Design review of an antibody Fv against a WGR domain-containing protein

Target, a WGR domain-containing protein or possibly one domain of it: MSGFWNYRVIYCEGKDNESALYQIHEVEYNINGKVTNWSETGAAPFGHTIEELQADSDRLKSAFEKPVLKVVRKQRGYELVEVETGEEAYAEPPTALKG

Starting Fv: VH: EVKLVESGGGLVKPGGSLKLSCAASGFTHHYGKMSWVRQTADKRLEWVASINPVGDTEYSGSVKGRFTISRDIARNILYLQMSSLRSEDTAMYYCARGFARFGGLRHWGQGTLVTVSS VL: DVVVTQTPLSLPVSLGDQASISCRSSEVVKNYYGISLLEWYLQKPGQSPKLLIYKAAMRAPGVPDRFSGSGSGTDFTLKISRVEAEDLGVYYCFDAAHDPSKFGGGTKLEIK

Structure prediction before any mutation:
């Protein structure tokens, strides 16, 4: 067991011919709650049954309960940071992962 | 459009070194997780190494300690430094990029051939 | 390490037939959040592999709906409802849920 994930809102600034937009992305974290990866494009809810789809839609809605993020370039790689504070994105690990 | 182009393959003797490159272009964003996957002559596919957007790396056990994945962020180039090469490292090496943790390796290059032979 | 087994190794078909390819992992193919990280790839002769299916059942962009993935746990299936000439090649499943991630050995879909 190497980590956890959630949905987060990521703000993408527009380029010359493209408008800025907000999308909900899958974001992965290590067991300490630091970001390790995220989806390249916006996520759609998914399930193998109607009940699973509904549950995934509820998880997707939870993205609005957390700060909006943006991607910044750093020396070693990229980071997700909060748009308003500039602080590195973080998520509280699920209780099942806490040691 | 979206393009991944590998280079740097060739013939090398056992114990030798090679550095592979993968130039990425046409992507809206250049921070996707990148991987190397190799294919041997018997057509088997084997994941080799990955680098995630934050710069953390993972390696298969067969190459750990001998290969190093890295990237030039400004130029959007992925590298695989191969050292202590063995005959079993002979393969077509593909650069590949996933579009989500849950979305698989959507984009692949055409591959570069590495032959390790005496 | 997980062991990923595909059957059959070779699948001769006539065009228009339905084809079915099986993939079995030695461990349950789910990540911590219950997502089946089982993927299917097609490699046509002389080409790079191409993603067909991810999350066990989701078609990648541009993949025709005659391809369908199903299964859960350790057992997964790729079906092709009406085989076309462009579908010929080697199919691989990939268990992306484990470290290391593993490809199956491949299934060659070919004309009888």
């Amino acid at each position: 067991m190497s980590g956890f994930w959630n949905y987060r809102v990521i703000y993408c600034e527009g380029k010359d011919n493209e408008s800025a937009l907000y999308q909900i992305h899958e974001v992965e974290y290590n067991i300490n709650g630091k970001v390790t990866n995220w989806s390249e494009t916006g996520a759609a809810p998914f399930g193998h049954t109607i009940e699973e789809l509904q549950a995934d839609s509820d998880r997707l809605k939870s993205a609005f309960e957390k700060p909006v993020l943006k991607v910044v370039r750093k020396q070693r790689g990229y980071e997700l940071v909060e748009v308003e504070t500039g602080e590195e994105a973080y998520a509280e690990p699920p209780t099942a992962l806490k040691g | 459009e979206v393009k991944l182009v590998e280079s740097g393959g060739g013939l090398v003797k056992p114990g030798g070194s090679l550095k592979l490159s993968c130039a990425a272009s046409g992507f809206t964003h250049h921070y996707g997780k990148m991987s190397w996957v190799r294919q041997t002559a018997d057509k088997r596919l084997e994941w080799v190494a990955s680098i995630n957007p934050v710069g953390d790396t993972e390696y298969s056990g067969s190459v750990k300690g001998r290969f190093t994945i890295s990237r030039d962020i400004a130029r959007n180039i992925l590298y695989l430094q191969m050292s202590s090469l063995r005959s079993e490292d002979t393969a077509m090496y593909y650069c590949a990029r996933g579009f989500a943790r849950f979305g698989g390796l959507r984009h692949w290059g055409q591959g570069t051939l590495v032959t390790v032979s005496s | 390490d997980v062991v990923v087994t595909q059957t059959p190794l070779s699948l001769p078909v006539s065009l228009g037939d339905q084809a079915s390819i099986s993939c079995r992992s030695s461990e349950v193919v789910k990540n911590y959040y219950g997502i089946s990280l089982l993927e299917w790839y097609l490699q046509k002769p002389g080409q790079s592999p191409k993603l067909l299916i991810y999350k066990a059942a989701m078609r990648a962009p541009g993949v025709p709906d005659r391809f369908s993935g199903s299964g859960s746990g350790t057992d997964f299936t790729l079906k092709i409802s009406r085989v076309e000439a462009e579908d010929l090649g080697v199919y691989y499943c990939f268990d992306a849920a484990h470290d290391p991630s593993k490809f199956g050995g491949g299934t060659k879909l070919e004309i009888k």

In the starting model, heavy-chain CDR-H1, CDR-H2 and a framework residue covered the target's strand residues Thr36 to Trp38 and the stretch from Val71 to Tyr78. CDR-H3 lay against target Glu26, Glu28 and Glu40, while the light chain reached target Met1, Trp5, Glu26 and Phe46. Residues are numbered sequentially along each chain.

Every structure and binding outcome here was computed, not measured. Each variant was compared with its parent, the best design up to that point.

Variant 1. Taken together, heavy-chain Phe102→Pro and light-chain Ile35→Glu were predicted to be about binding-neutral. Both original side chains had packed on target Trp5, and Phe102 also on Glu26. Afterwards Pro102 only grazed Glu26, Glu35 only grazed Trp5, and salt bridges to target Glu26 and Glu28 disappeared. Heavy-chain Ala100 gained packing on target Asn37, but that hardly explained why so many losses were tolerated. The parent was kept.

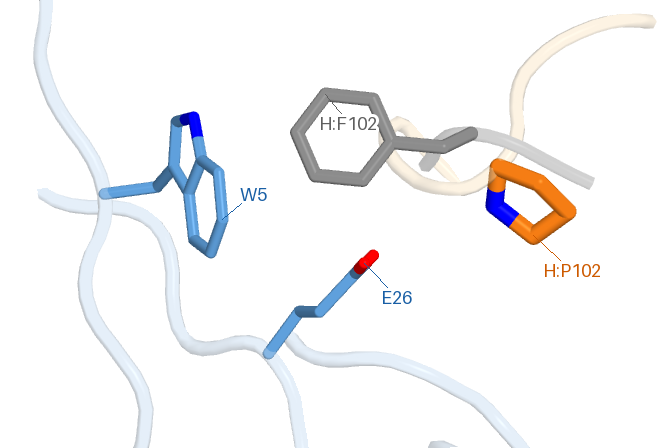
Heavy-chain Phe102→Pro beside target Trp5 and Glu26, with the old side chain in gray, the new one in orange and target residues in blue. Dashes in these pictures mark polar contacts in a single prediction; only those that persist from model to model count as bonds in the text.

Variant 2. The mutant with heavy-chain Arg97→Lys and light-chain Tyr32→Asn was expected to bind less tightly than the parent. Lys97 kept the salt bridge with target Glu40, and Asn32 still lay against target Met1. Elsewhere, heavy-chain Phe99 lost its packing on Glu40, while contacts formed with target Gly3 and Glu26. Neither substitution could be singled out, and both were dropped.

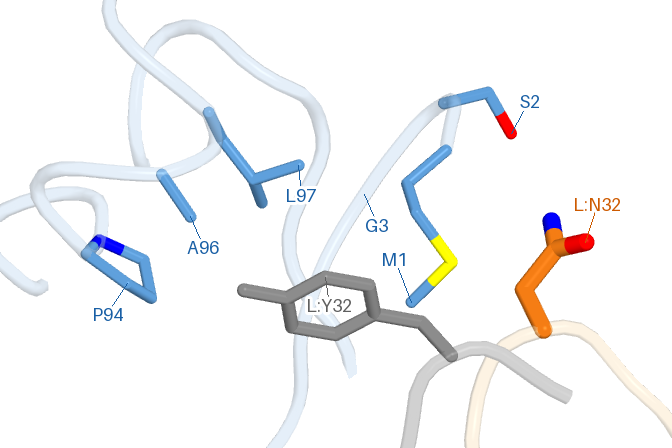
Light-chain Tyr32→Asn with target Met1, Gly3, Pro94 and Leu97.

Variant 3. For heavy-chain Pro53→Ala, the predicted verdict was weaker binding. This CDR-H2 proline had packed on target Asn37 and Trp38 and made a backbone hydrogen bond with Tyr78. Alanine kept the Trp38 and Tyr78 contacts but traded packing on Asn37 for a backbone hydrogen bond to it. The proline ring probably both filled this spot and stiffened the loop, and it was retained.

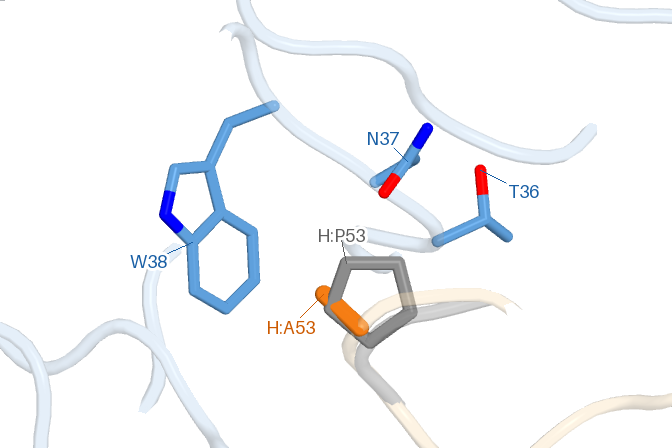
Heavy-chain Pro53→Ala with target Thr36, Asn37 and Trp38.

Variant 4. The heavy-chain Val54→Ile substitution seemed to hurt predicted binding. Like valine, isoleucine packed on target Thr36 and hydrogen-bonded to Arg76 through its backbone. The extra carbon brought no new partner, and heavy-chain Phe99 lost its packing on target Glu40. The larger side chain may have nudged the Fv out of position, though the local contacts showed no cause. Valine stayed.

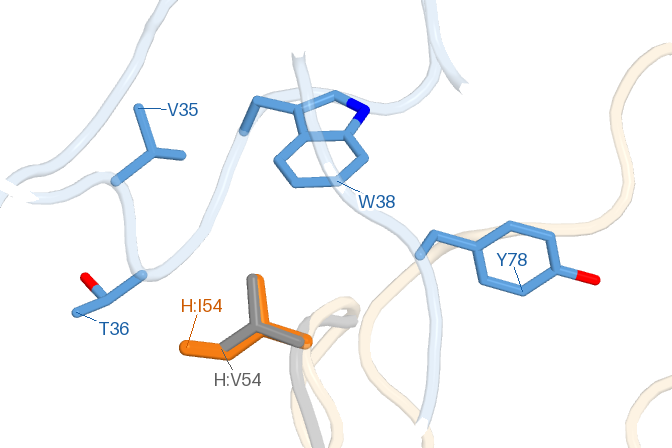
Heavy-chain Val54→Ile with target Val35, Thr36, Trp38 and Tyr78.

Variant 5. With heavy-chain Arg97→His, computed affinity stayed about level. The shorter, largely uncharged histidine gave up the salt bridge and scarcely reached target Glu40. Meanwhile heavy-chain Phe99 gained packing on target Trp38 and Ser39, and light-chain Tyr33 on target Arg59, which may have compensated. The salt bridge thus looked dispensable in this setting, but the parent was unchanged.

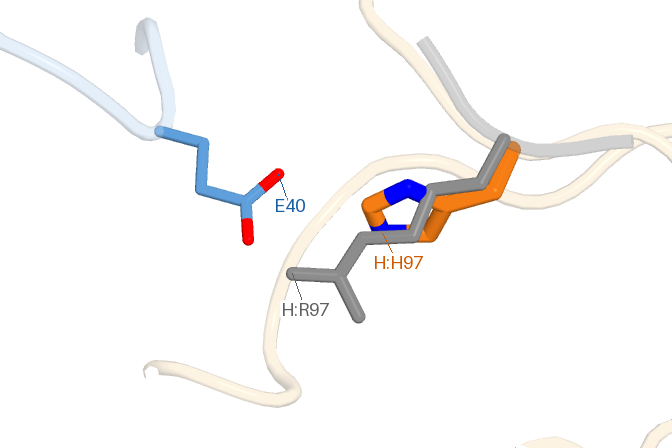
Heavy-chain Arg97→His beside target Glu40.

Variant 6. Taken on its own, heavy-chain Arg101→Thr appeared to be binding-neutral in the model. Arginine had packed on target Glu28 and formed a salt bridge with it. Threonine kept the packing and instead hydrogen-bonded to the backbone of target Glu26 and Ser39, suggesting that a short polar side chain could stand in for the charge pair. Arginine was kept.

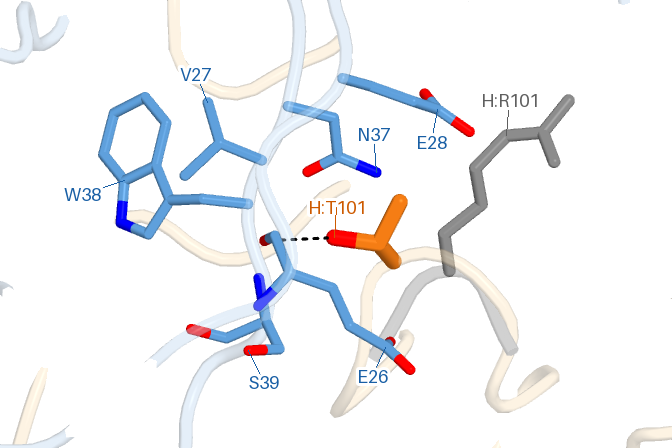
Heavy-chain Arg101→Thr with target Glu26, Glu28 and Ser39.

Variant 7. The heavy-chain Ala100→Gly mutant was predicted to bind more tightly than the parent. Alanine had packed on target Ser39, whereas glycine made only glancing contact with Glu28, Asn37 and Trp38. No added contact accounted for the gain. Removing the methyl group may have relieved crowding or let CDR-H3 adopt a more comfortable backbone shape against the strands. This variant became the parent.

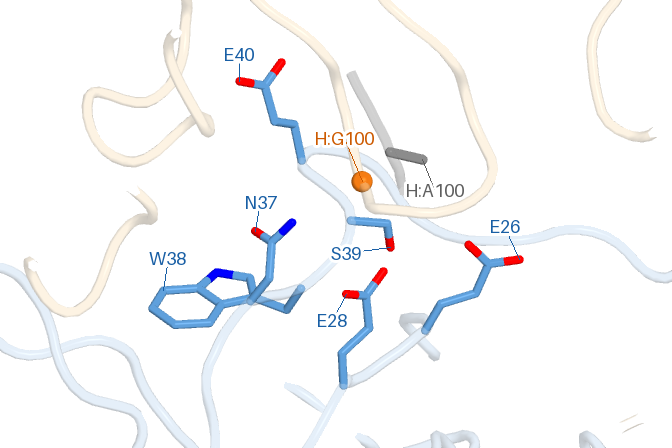
Heavy-chain Ala100→Gly with target Glu28, Asn37, Trp38 and Ser39.

Variant 8. For heavy-chain Gly32→Ser with light-chain Tyr33→Ile, the predicted verdict was little change. Serine added a hydrogen bond to target Glu40, which glycine had only brushed. Isoleucine packed on target Trp5 and Arg59 but could not make tyrosine's hydrogen bond to the Trp5 backbone. Light-chain Tyr32 also shifted its packing from target Leu97 to Trp5. Gains and losses may have cancelled, and neither substitution was carried forward.

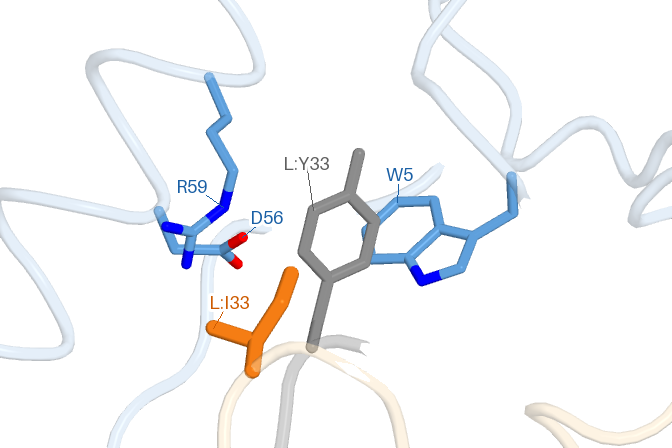
Light-chain Tyr33→Ile with target Trp5, Asp56 and Arg59, the old binder superimposed on the new pose.

Variant 9. Heavy-chain Pro53→Ala, now on the Gly100 parent, again seemed to hurt predicted binding. As before, alanine held on to target Trp38 and Tyr78 and replaced the packing on Asn37 with a backbone hydrogen bond. No contact changed elsewhere, which pointed more directly to the proline ring itself. The substitution was dropped.

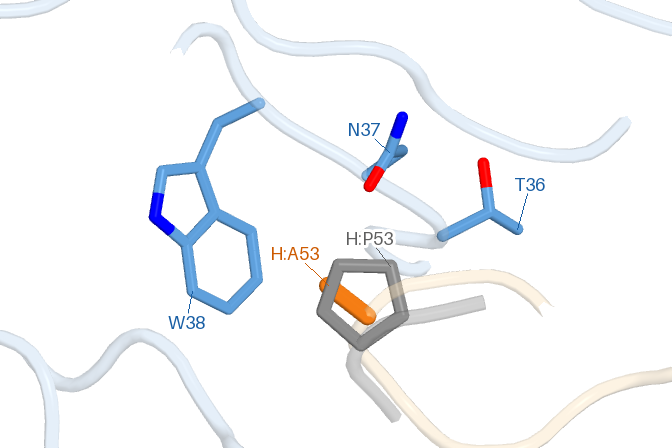
Heavy-chain Pro53→Ala beside target Thr36, Asn37 and Trp38.

Variant 10. With light-chain Met58→Asn, computed affinity fell sharply. Both residues packed on target Phe46, so the contacts alone did not explain the size of the drop. A flexible, nonpolar methionine can mold itself to an aromatic ring, whereas asparagine presents a short polar amide that is costly to withdraw from water. That mismatch was a plausible cause, and methionine stayed.

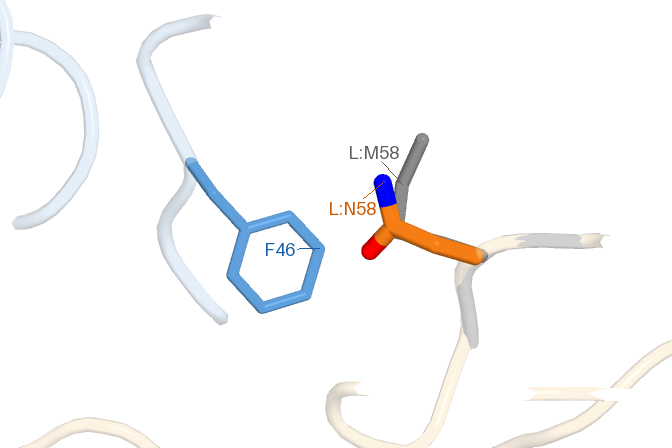
Light-chain Met58→Asn beside target Phe46, the old binder superimposed on the new pose.

Variant 11. Taken together, heavy-chain Lys33→Arg and light-chain Tyr33→Asn appeared to favor binding in the model. Lysine had packed on target Asn37, which arginine touched only lightly. The light-chain asparagine preserved both the packing on target Trp5 and the hydrogen bond to its backbone, so that role did not seem to need an aromatic ring. Heavy-chain Ile73 lost contact with target Gly77. The contacts left the gain unexplained and neither substitution could claim it alone. Both passed into the new parent.

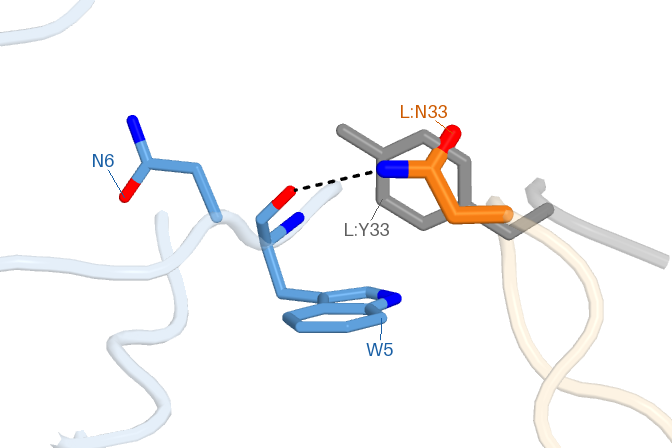
Light-chain Tyr33→Asn with target Trp5 and Asn6.

Variant 12. The heavy-chain Pro53→Ala mutant of this parent was expected to bind less tightly. The contacts with target Trp38 and Tyr78 survived, but this time no hydrogen bond replaced the packing on Asn37. Heavy-chain Arg101 also lost packing on target Glu28, while contacts with target Gly77 and Met1 returned. Loss of the ring against Asn37 was common to all three backgrounds, and proline was retained.

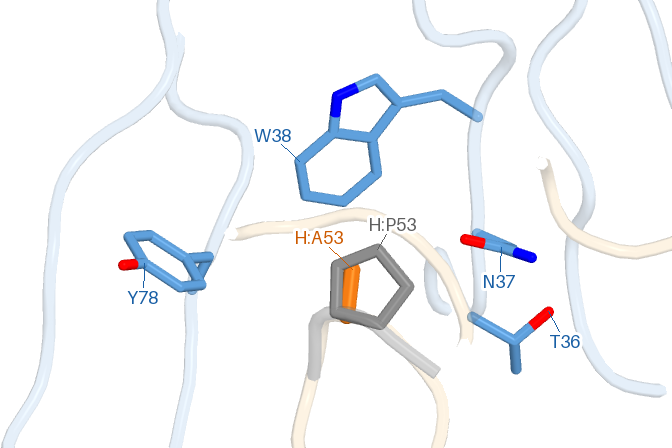
Heavy-chain Pro53→Ala with target Thr36, Asn37, Trp38 and Tyr78.

Variant 13. For heavy-chain Arg33→Lys with heavy-chain Asp56→Arg, the predicted verdict was much weaker binding. The complex could not be modelled reliably, so the new contacts were unknown. In the parent, Arg33 had brushed target Asn37 and Asp56 had formed a salt bridge with target Arg76. Repulsion between Arg56 and Arg76 was the likelier cause, since earlier parents had carried Lys33, but the charge reversal was not tested alone. Both substitutions were dropped.

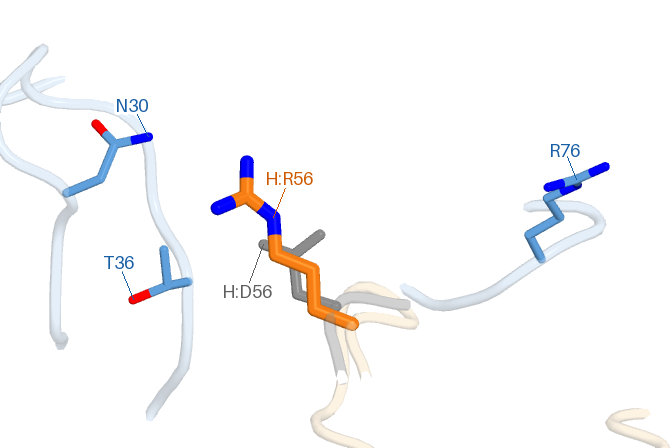
Heavy-chain Asp56→Arg with target Asn30, Thr36 and Arg76.

Variant 14. The heavy-chain His30→Trp substitution seemed to do little to predicted binding. Histidine had only skimmed target Tyr78, and the larger indole came no closer to real packing, as would be expected at the rim of an interface. Light-chain Asn33 gained a backbone hydrogen bond to target Arg59, without evident benefit. The parent was kept.

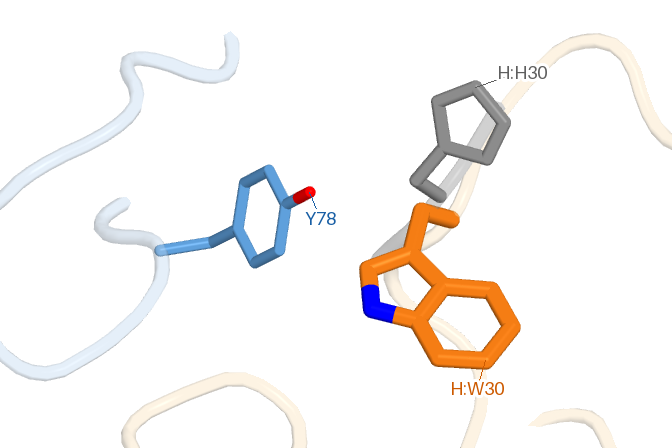
Heavy-chain His30→Trp beside target Tyr78.

Variant 15. With heavy-chain Arg33→Tyr, computed affinity went down. Both residues made only marginal contact with target Asn37, and the losses lay elsewhere. Heavy-chain Arg101 lost its salt bridge with target Glu28, and the light chain lost packing on target Pro94 and Trp5 while gaining Met1. A rigid, uncharged ring may have supported the neighboring loops less well than a long basic side chain. Arginine stayed.

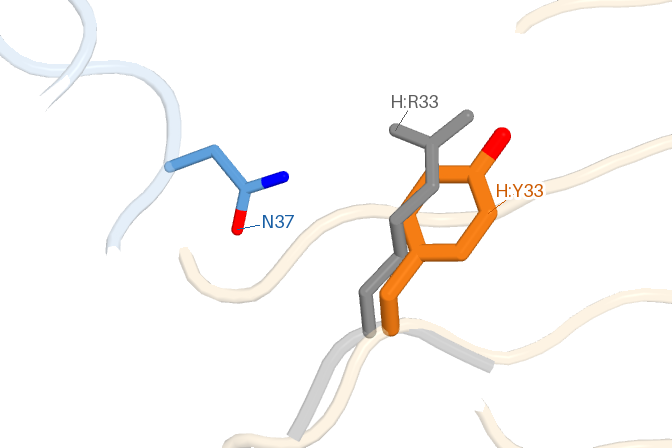
Heavy-chain Arg33→Tyr beside target Asn37.

Variant 16. Taken on its own, heavy-chain Phe99→Asp was predicted to favor binding. Phenylalanine had simply packed on target Glu40. Aspartate packed on both Glu40 and Thr41, hydrogen-bonded to the backbone of each and added a hydrogen bond to the Thr41 side chain. An acid beside a glutamate might look unfavorable, but a short carboxylate is well suited to accepting bonds from a loop's backbone amides and a hydroxyl, which probably explained the gain. Light-chain Asn33 lost packing on target Trp5, and heavy-chain Ile73 regained target Gly77. The substitution was carried forward.

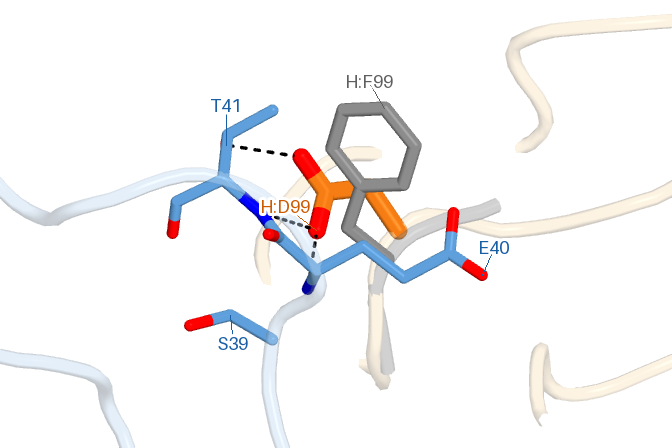
Heavy-chain Phe99→Asp with target Ser39, Glu40 and Thr41.

Variant 16 was the best design overall. It carried heavy-chain Lys33→Arg, Phe99→Asp and Ala100→Gly with light-chain Tyr33→Asn. Its interface was modelled with confidence, and it was predicted to bind far better than the starting Fv.

Final Fv: VH: EVKLVESGGGLVKPGGSLKLSCAASGFTHHYGRMSWVRQTADKRLEWVASINPVGDTEYSGSVKGRFTISRDIARNILYLQMSSLRSEDTAMYYCARGDGRFGGLRHWGQGTLVTVSS VL: DVVVTQTPLSLPVSLGDQASISCRSSEVVKNYNGISLLEWYLQKPGQSPKLLIYKAAMRAPGVPDRFSGSGSGTDFTLKISRVEAEDLGVYYCFDAAHDPSKFGGGTKLEIK

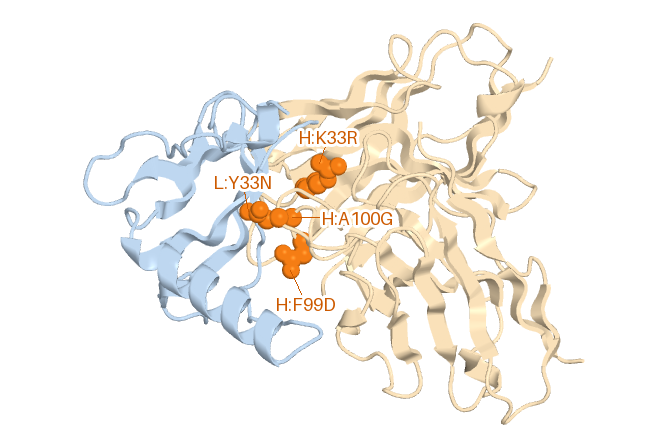
The whole final complex, with the target in pale blue, the binder in pale orange and side chains that differ from the start as orange spheres.

Against this target, the predictions favored heavy-chain Pro53 on target Asn37 and Trp38, valine rather than isoleucine at heavy-chain 54 on target Thr36, and nonpolar light-chain Met58 on target Phe46. In CDR-H3 they favored Gly100 and a short hydrogen-bond acceptor, Asp99, at the target's Glu40–Thr41 loop. Heavy-chain Asp56 opposite target Arg76 looked worth keeping, as did heavy-chain Arg33 paired with light-chain Asn33, although that evidence came mostly from double substitutions. Heavy-chain Tyr31 and Ile73 packed around target Tyr78 in both the starting and final models but were never varied.

Heavy-chain positions 30, 97 and 101 each tolerated the one single substitution tried there, even where it cost a salt bridge. The predictions argued against alanine at heavy-chain 53, extra bulk at heavy-chain 54, tyrosine at heavy-chain 33, a short polar side chain against target Phe46 and, probably, a positive charge facing target Arg76.